User: The target is holo-[acyl-carrier-protein] synthase from Actinomycetota.

Target sequence: MKVGIDLIEIARVQRVLSRHASFRERVFTDAERTYCDSRRNPAQHYAARFAGKEAIGKALGCGAEWRWREIEIAGRPKPGVRLSGWTQAWGERVGAGQIDLSMTHSRELAAAIAIVADKP

Starting nanobody, numbered sequentially: QVQLVESGGGLVQPGGSLRLSCAASGIISDSDEVGWYRQAPGKQRELVARSYFSELERYADSVKGRFTISRDNDKSTVYLQMNSLKPEDTAVYYCNIQTFDESTGKETHSWGQGTQVTVSS

Modelled complex:
């Protein structure tokens, strides 16, 4: 079992969202953007998913070489995690099983924790 | 394709400081992801620090509070300030720039040849 955790200031993500149009497309999938943009405060939901992707990458031990869009956090009511591409291949190589993710935020911070089970 | 040349490595005593520089042959922008990675002999390359959009930064847990990534886009240069160096920081340090072409959606990775950092008494 492997664990990853990440914390990020929502205001930093908000500034990037406002200043750099490509951030949304480069980091987030269509499904993630659709969900986040529908929320009352999109920046906190984007920040949580950014932290979630970081937490998952840390838990997988990728050495920070994952692609942002290859880690998708989607679904309702609790988002699931889907891996694709190089990141999925790495997960298979290291024997990664189920990935569980929890995300939360305050007014100022977004946080995520990821647990990667060993494959049976 | 951007060519990268690292400099500033060397031998330093524990507790010392070094500043690494990475000169890029082309223009870098805030939207480019820039980073420093390191590889010790017999180990896998690992992240040291990354910077996205100048507003977002990430550090390996082992270097948080000691290392600072920065960039000067006008000089096409990326920096790593390393303070409070420890023997376990000994490695070859590599600069990486990842550029993104919005019109094609294509990412291009560029790596330098590396600079040796040795921390020992």
């Amino acid at each position: 079992m492997k664990v990853g955790i990440d914390l990020i200031e929502i205001a930093r993500v908000q500034r990037v969202l406002s200043r750099h149009a490509s951030f949304r497309e480069r980091v987030f999938t269509d499904a993630e953007r659709t969900y986040c943009d529908s929320r009352r405060n999109p920046a906190q939901h984007y920040a949580a998913r950014f932290a979630g992707k970081e937490a998952i990458g840390k838990a997988l031990g990728c050495g920070a070489e994952w692609r942002w869009r290859e880690i998708e956090i989607a679904g309702r009511p609790k988002p699931g995690v889907r891996l694709s591409g190089w990141t999925q291949a790495w997960g298979e190589r290291v024997g990664a099983g189920q990935i569980d993710l929890s995300m939360t935020h305050s007014r100022e911070l977004a946080a995520a924790i990821a647990i990667v089970a060993d494959k049976p | 394709q951007v060519q990268l040349v690292e400099s500033g490595g060397g031998l330093v005593q524990p507790g010392g400081s070094l500043r690494l520089s990475c000169a890029a042959s082309g223009i870098i922008s805030d939207s480019d992801e820039v980073g420093w990675y390191r590889q010790a002999p017999g180990k896998q390359r690992e992240l040291v620090a990354r910077s996205y959009f100048s507003e977002l930064e990430r550090y390996a847990d082992s270097v948080k509070g000691r290392f600072t990534i920065s960039r000067d886009n006008d000089k096409s240069t990326v920096y790593l300030q390393m303070n409070s160096l420890k023997p376990e920081d000994t490695a070859v340090y590599y600069c990486n720039i990842q550029t993104f072409d919005e019109s094609t959606g294509k990412e291009t990775h560029s790596w330098g040849q590396g600079t040796q950092v040795t921390v020992s008494s």

Advisor: All structures and binding outcomes here are computed predictions, and none has been measured.

User: True or false: editing the binder's glutamate 55 to aspartate gives a mutant predicted to outperform the starting design.

Advisor: False, the two are predicted to tie. In CDR2, Glu55 forms salt bridges with the target's Arg15 and Arg19 and touches its Val16. The shorter aspartate keeps all of this and adds a backbone hydrogen bond to the target's Arg12, so either acid seems to fit. The starting design remains the running best.

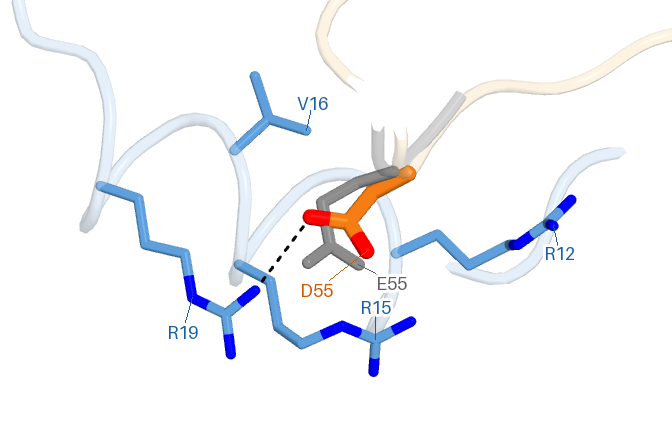
Glutamate 55 to aspartate beside target Arg12, Arg15, Val16 and Arg19, with the old side chain gray, the new one orange and the target's residues blue. These views use one predicted model apiece and draw its polar contacts as dashes; the discussion ignores those that don't recur across predictions.

User: What happens to predicted affinity with serine 31 to aspartate and histidine 109 to phenylalanine?

Advisor: Predicted affinity rises, and this mutant becomes the running best. In CDR1, Asp31 keeps serine's backbone hydrogen bond to the target's Arg26 and adds a hydrogen bond to its Ser22. In CDR3, His109 only grazes the target's Arg67, whereas Phe109 lies against both Arg67 and Glu65. An acid near arginine and a ring against long side chains could each help, but their effects cannot be separated.

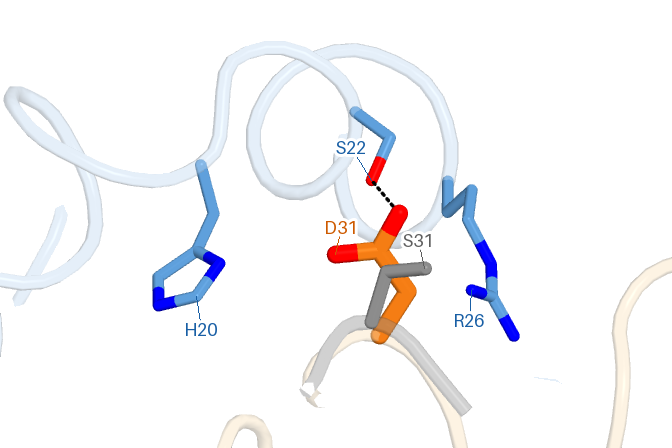
Serine 31 to aspartate, with target His20, Ser22 and Arg26.

User: Is the arginine 50 to phenylalanine mutant predicted to be the better binder?

Advisor: No, it is predicted to be far worse. In the running best, Arg50 of CDR2 only brushes the target's Ala64, Trp66 and Trp68, and Phe50 settles against Ala64. These contacts do not explain so large a drop. Arg50 does pair with the target's Glu54 in the starting design, so its charge may matter.

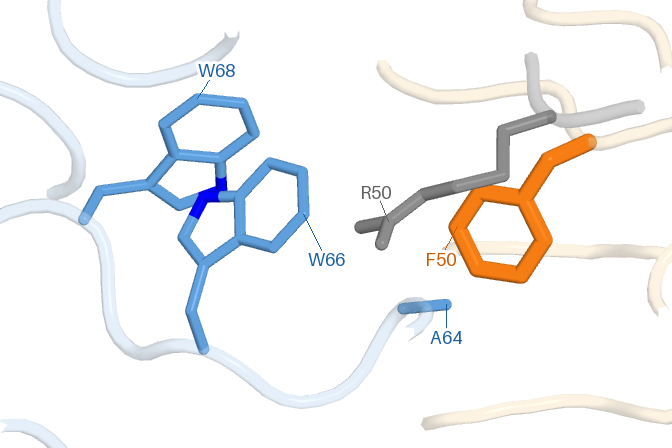
Arginine 50 to phenylalanine, with target Ala64, Trp66 and Trp68.

User: True or false: phenylalanine 53 to leucine with glutamine 98 to leucine is predicted to beat the running best.

Advisor: False, it is predicted to underperform. Leu53 in CDR2 meets the target's Val16, His20 and Phe23, as phenylalanine does, though with a smaller surface. Gln98 in CDR3 lightly touches the target's Arg26, Ala64, Trp66 and Trp68, while Leu98 makes no lasting contact. Losing either the ring or the polar amide could be responsible.

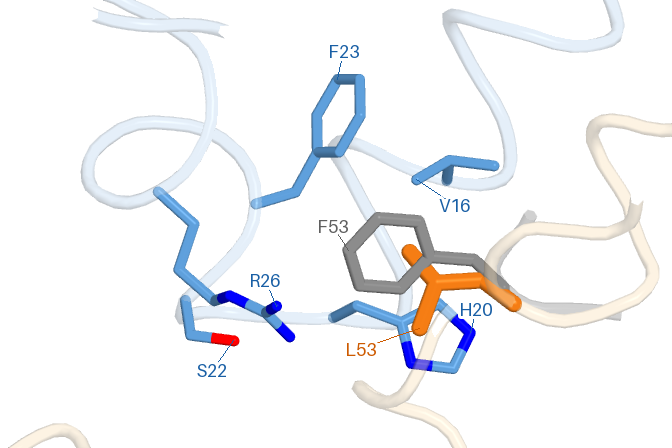
Phenylalanine 53 to leucine, with target Val16, His20, Ser22, Phe23 and Arg26.

User: How does predicted affinity respond to phenylalanine 100 to tryptophan?

Advisor: It holds steady in the prediction, so the edit is not kept. Phe100 in CDR3 rests against the target's Arg26, and tryptophan extends that contact to the neighboring Glu25. There appears to be room for the larger ring, but no clear benefit in this design.

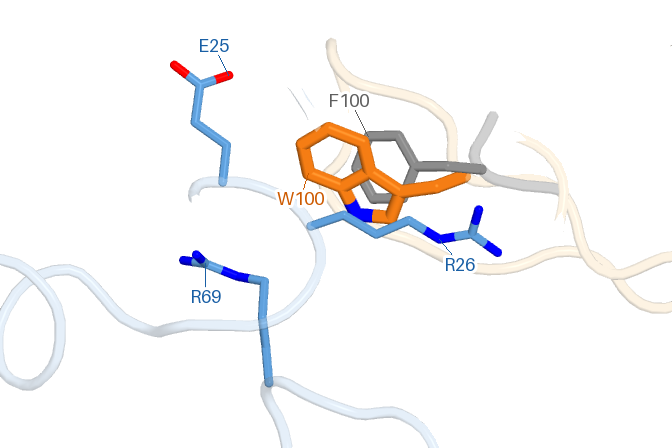
Phenylalanine 100 to tryptophan, with target Glu25, Arg26 and Arg69.

User: Is leucine 56 to valine predicted to make a better binder?

Advisor: No, it is predicted to be comparable. Leu56 in CDR2 sits in a largely hydrophobic patch formed by the target's Ile8, Arg12, Val16, Phe23 and Phe50. The shorter valine reaches only Ile8 and Arg12. New contacts from the binder's Glu33 and Glu107 to the target's Arg26 might compensate. Leucine stays.

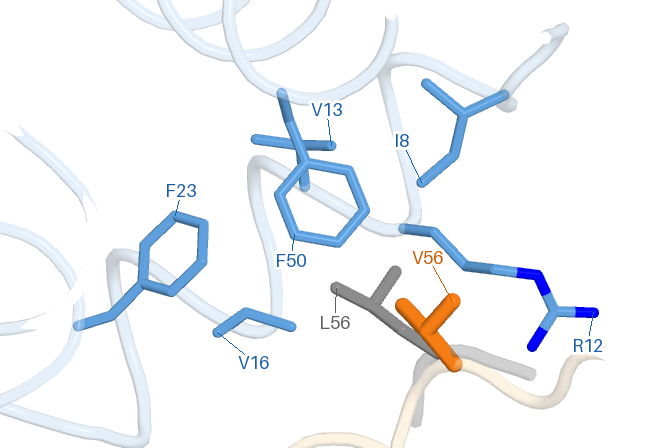
Leucine 56 to valine, with target Ile8, Arg12, Val13, Val16, Phe23 and Phe50.

User: True or false: glutamate 33 to threonine with glutamate 55 to leucine is predicted to outperform the running best.

Advisor: False, the prediction is a tie. Glu33 in CDR1 hydrogen-bonds to the target's Trp68, which threonine scarcely reaches. Leu55 gives up the salt bridges to the target's Arg15 and Arg19, but still lies against Arg15 and Val16 and keeps the backbone hydrogen bond to Arg12. The lost polar contacts seem dispensable, perhaps because water competes for them.

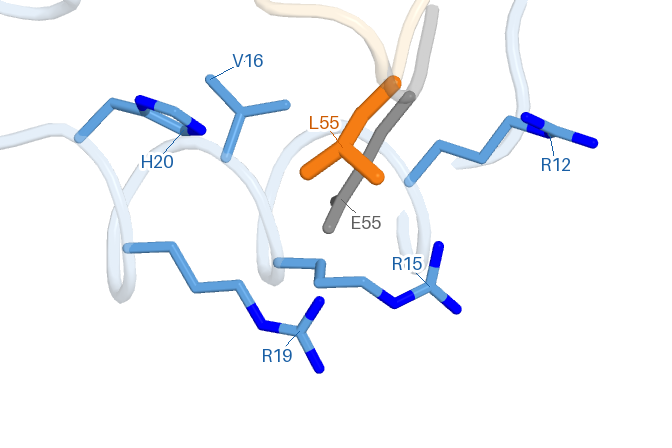
Glutamate 55 to leucine, with target Arg12, Arg15, Val16, Arg19 and His20.

User: What do tyrosine 52 to proline and arginine 58 to isoleucine do to predicted affinity?

Advisor: Predicted affinity falls. Both positions are in CDR2. Pro52 keeps tyrosine's contacts with the target's Phe50 and Trp68 but loses its hydrogen bond to Glu54. Ile58 touches the target's Phe50 and Glu54 but cannot replace arginine's salt bridges to Asp6 and Glu54. Leaving these acids without partners may be costly, and proline may also strain the loop.

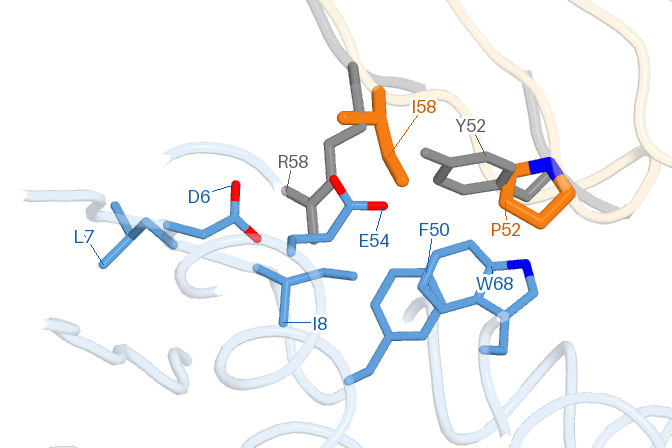
Arginine 58 to isoleucine and tyrosine 52 to proline, with target Asp6, Leu7, Ile8, Phe50, Glu54 and Trp68.

User: Is the mutant with aspartate 30 to tryptophan and phenylalanine 109 to leucine predicted to bind better?

Advisor: No, it is predicted to bind worse. Trp30 in CDR1 keeps aspartate's contact with the target's His20 and adds Ser22, while the binder's Phe53 loses touch with that histidine. Leu109 still meets the target's Glu65 but no longer its Arg67. Crowding near the histidine or losing the ring beside the arginine could each account for this.

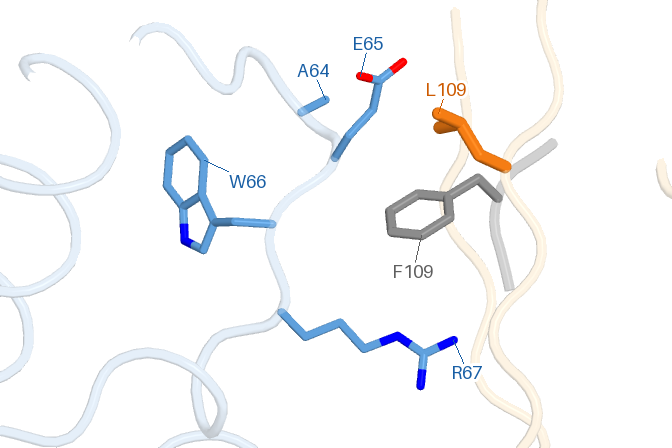
Phenylalanine 109 to leucine, with target Ala64, Glu65, Trp66 and Arg67.

User: True or false: glutamate 107 to lysine is predicted to improve on the running best.

Advisor: False, they are predicted to be level. Glu107 in CDR3 lies against the target's Arg67, whereas lysine hydrogen-bonds to the backbone of its Trp66. The binder's Glu102 also gains a salt bridge to the target's Arg26. The charge reversal seems tolerated, perhaps because the flexible lysine finds another partner.

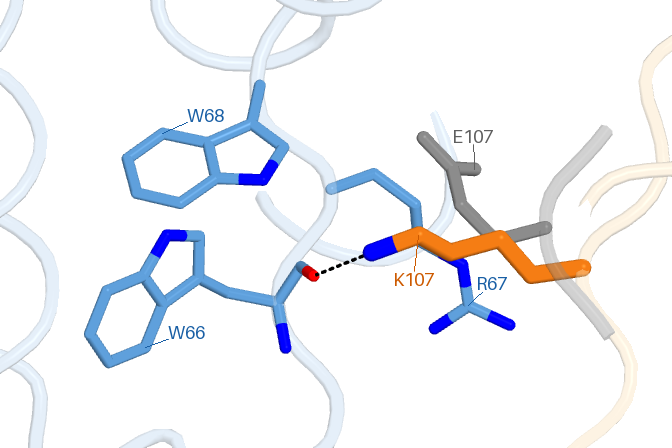
Glutamate 107 to lysine, with target Trp66, Arg67 and Trp68.

User: Where does predicted affinity go with glutamate 33 to isoleucine and glutamate 55 to tyrosine?

Advisor: The prediction stays about the same. Ile33 trades the hydrogen bond to the target's Trp68 for nonpolar contact with Trp68 and Arg26. Tyr55 loses the salt bridges, but hydrogen-bonds to the target's Arg15 and still touches its Val16. Neither binder position appears to need an acid, though the glutamates are retained.

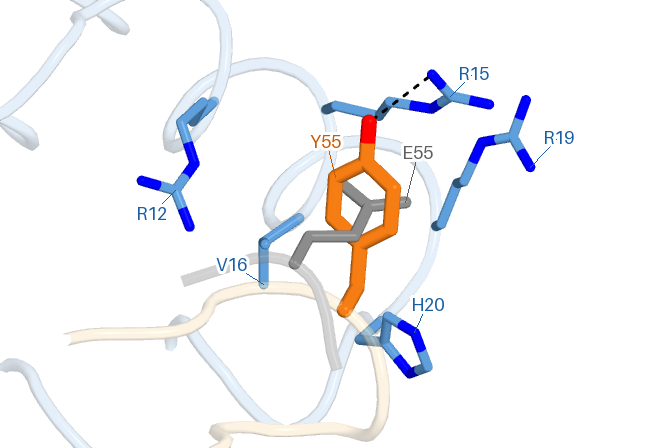
Glutamate 55 to tyrosine, with target Arg12, Arg15, Val16, Arg19 and His20.

User: Is a mutant carrying tyrosine 52 to leucine and glycine 105 to leucine predicted to be the better binder?

Advisor: Yes, it is predicted to be better, and it becomes the running best. Leu52 leaves tyrosine's partners, the target's Phe50, Glu54 and Trp68, and leans on Arg26 instead. Gly105 in CDR3 has no stable contact, while Leu105 reaches the target's Glu25 and Arg69. The binder's Phe53 now meets the target's Arg26, and its Gln98 hydrogen-bonds to that arginine and the target's Trp66 backbone. A closer fit around the arginine may explain the gain, but neither edit can take the credit alone.

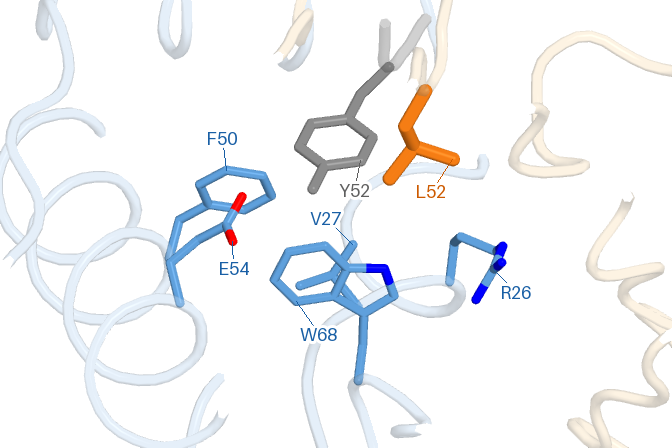
Tyrosine 52 to leucine, with target Arg26, Val27, Phe50, Glu54 and Trp68.

User: True or false: leucine 56 to tyrosine with phenylalanine 100 to lysine is predicted to outperform the running best.

Advisor: False, it is predicted to underperform by a wide margin. Tyr56 stays in the hydrophobic patch, gaining the target's Ile8 but losing its Phe23. Phe100 lies against the target's Arg26 and Arg69, whereas lysine loses that packing and puts a positive charge near Arg69. The hydrogen bonds from the binder's Gln98 also disappear. Repulsion is a plausible cause, though the bulky tyrosine may contribute.

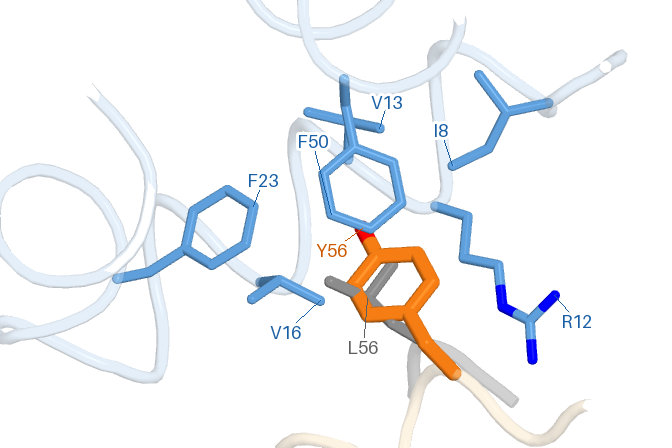
Leucine 56 to tyrosine, with target Ile8, Arg12, Val13, Val16, Phe23 and Phe50.

User: What happens to predicted affinity with leucine 56 to valine and phenylalanine 109 to tryptophan?

Advisor: Predicted affinity drops. Val56 picks up the target's Ile8 but loses its Val16 and Phe23. Trp109 keeps phenylalanine's contacts with the target's Glu65 and Arg67 but loses Ala64. Valine alone ties in an earlier design, which casts suspicion on the tryptophan, but the surrounding binder residues now differ, so the cause remains uncertain.

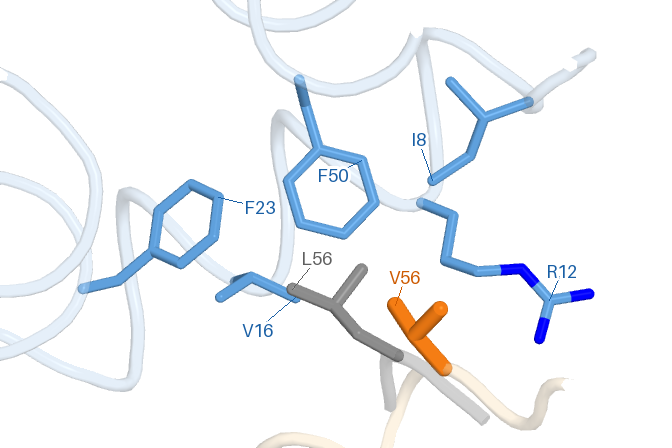
Leucine 56 to valine, with target Ile8, Arg12, Val16, Phe23 and Phe50.

User: Is leucine 56 to threonine with arginine 58 to leucine predicted to bind better?

Advisor: No, it is predicted to be much worse, and the binder shifts on the target. The small, polar Thr56 withdraws from the hydrophobic patch, only skimming the target's Ile8 and Arg12. Leu58 removes a like-charge approach to the target's Lys58 but forfeits the salt bridges to its Asp6 and Glu54. The binder's Arg50 also loses a salt bridge to that glutamate. Weakening hydrophobic and charged anchors together probably unsettles CDR2.

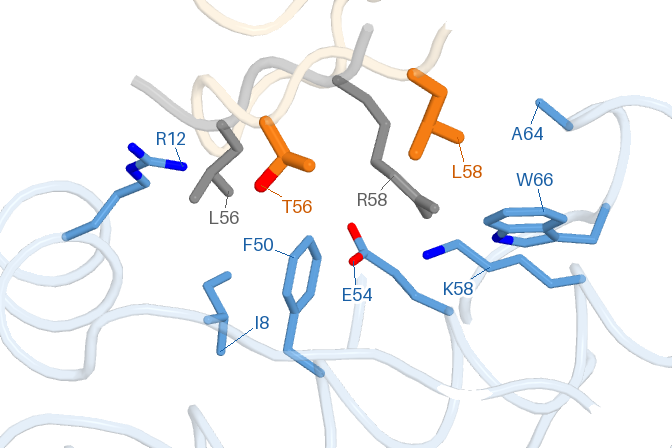
Leucine 56 to threonine and arginine 58 to leucine, with target Ile8, Arg12, Phe50, Glu54, Lys58, Ala64 and Trp66.

User: True or false: phenylalanine 100 to tryptophan, made in the current running best, is predicted to outperform it.

Advisor: True, it is predicted to bind better, and the edit is kept. Both rings lie against the target's Arg26 and Arg69, while the binder's Arg58 loses its salt bridge to the target's Asp6, so the contacts alone do not explain the gain. Tryptophan's broader ring may suit the arginines better. Since the same edit ties before the binder has Leu52 and Leu105, its value seems to depend on them.

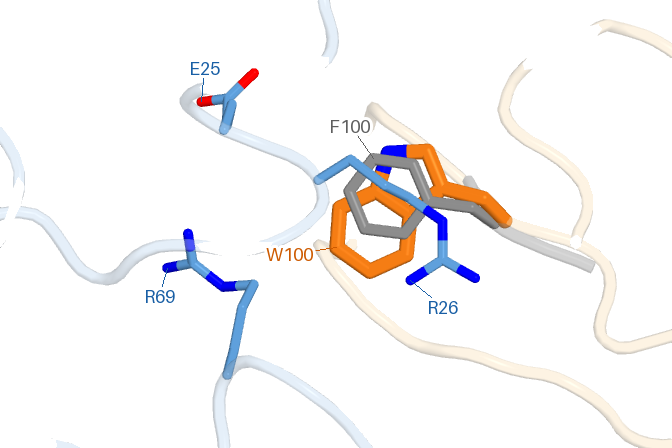
Phenylalanine 100 to tryptophan, with target Glu25, Arg26 and Arg69.

User: Which design is best overall, and what does this target want from a binder?

Advisor: The last mutant is best, with a confidently modelled interface and far better predicted binding than the start. It carries serine 31 to aspartate, tyrosine 52 to leucine, phenylalanine 100 to tryptophan, glycine 105 to leucine and histidine 109 to phenylalanine.

Final sequence: QVQLVESGGGLVQPGGSLRLSCAASGIISDDDEVGWYRQAPGKQRELVARSLFSELERYADSVKGRFTISRDNDKSTVYLQMNSLKPEDTAVYYCNIQTWDESTLKETFSWGQGTQVTVSS

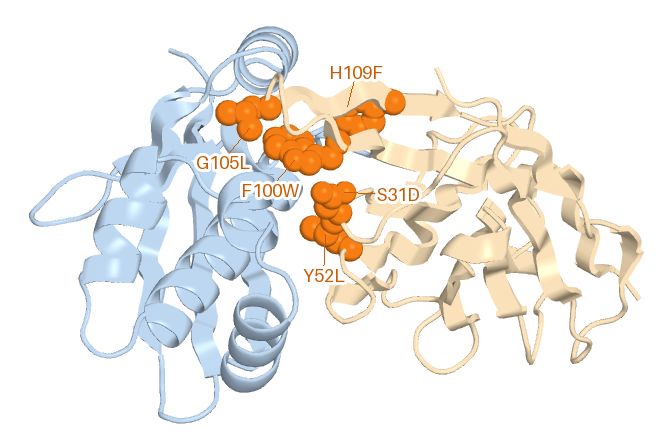
The final complex, with the target pale blue, the binder pale orange and side chains that differ from the start as orange spheres.

The predictions favor surrounding the target's Arg26 with the binder's Asp31, Phe53, Gln98 and Trp100, the last also reaching the target's Arg69. They favor binder Phe53 and Leu56 on the hydrophobic patch around target Val16 and Phe23, binder Phe109 against target Glu65 and Arg67, and arginine at binder positions 50 and 58, near target Glu54. Leucines at binder positions 52 and 105 help as a pair, while positions 33, 55 and 107 tolerate varied side chains without gain.

The clearest edit to avoid is arginine 50 to phenylalanine. On the less certain evidence of paired edits, the predictions also disfavor lysine at binder position 100, tyrosine or threonine at 56, a hydrophobic residue at 58, and leucine or tryptophan at 109.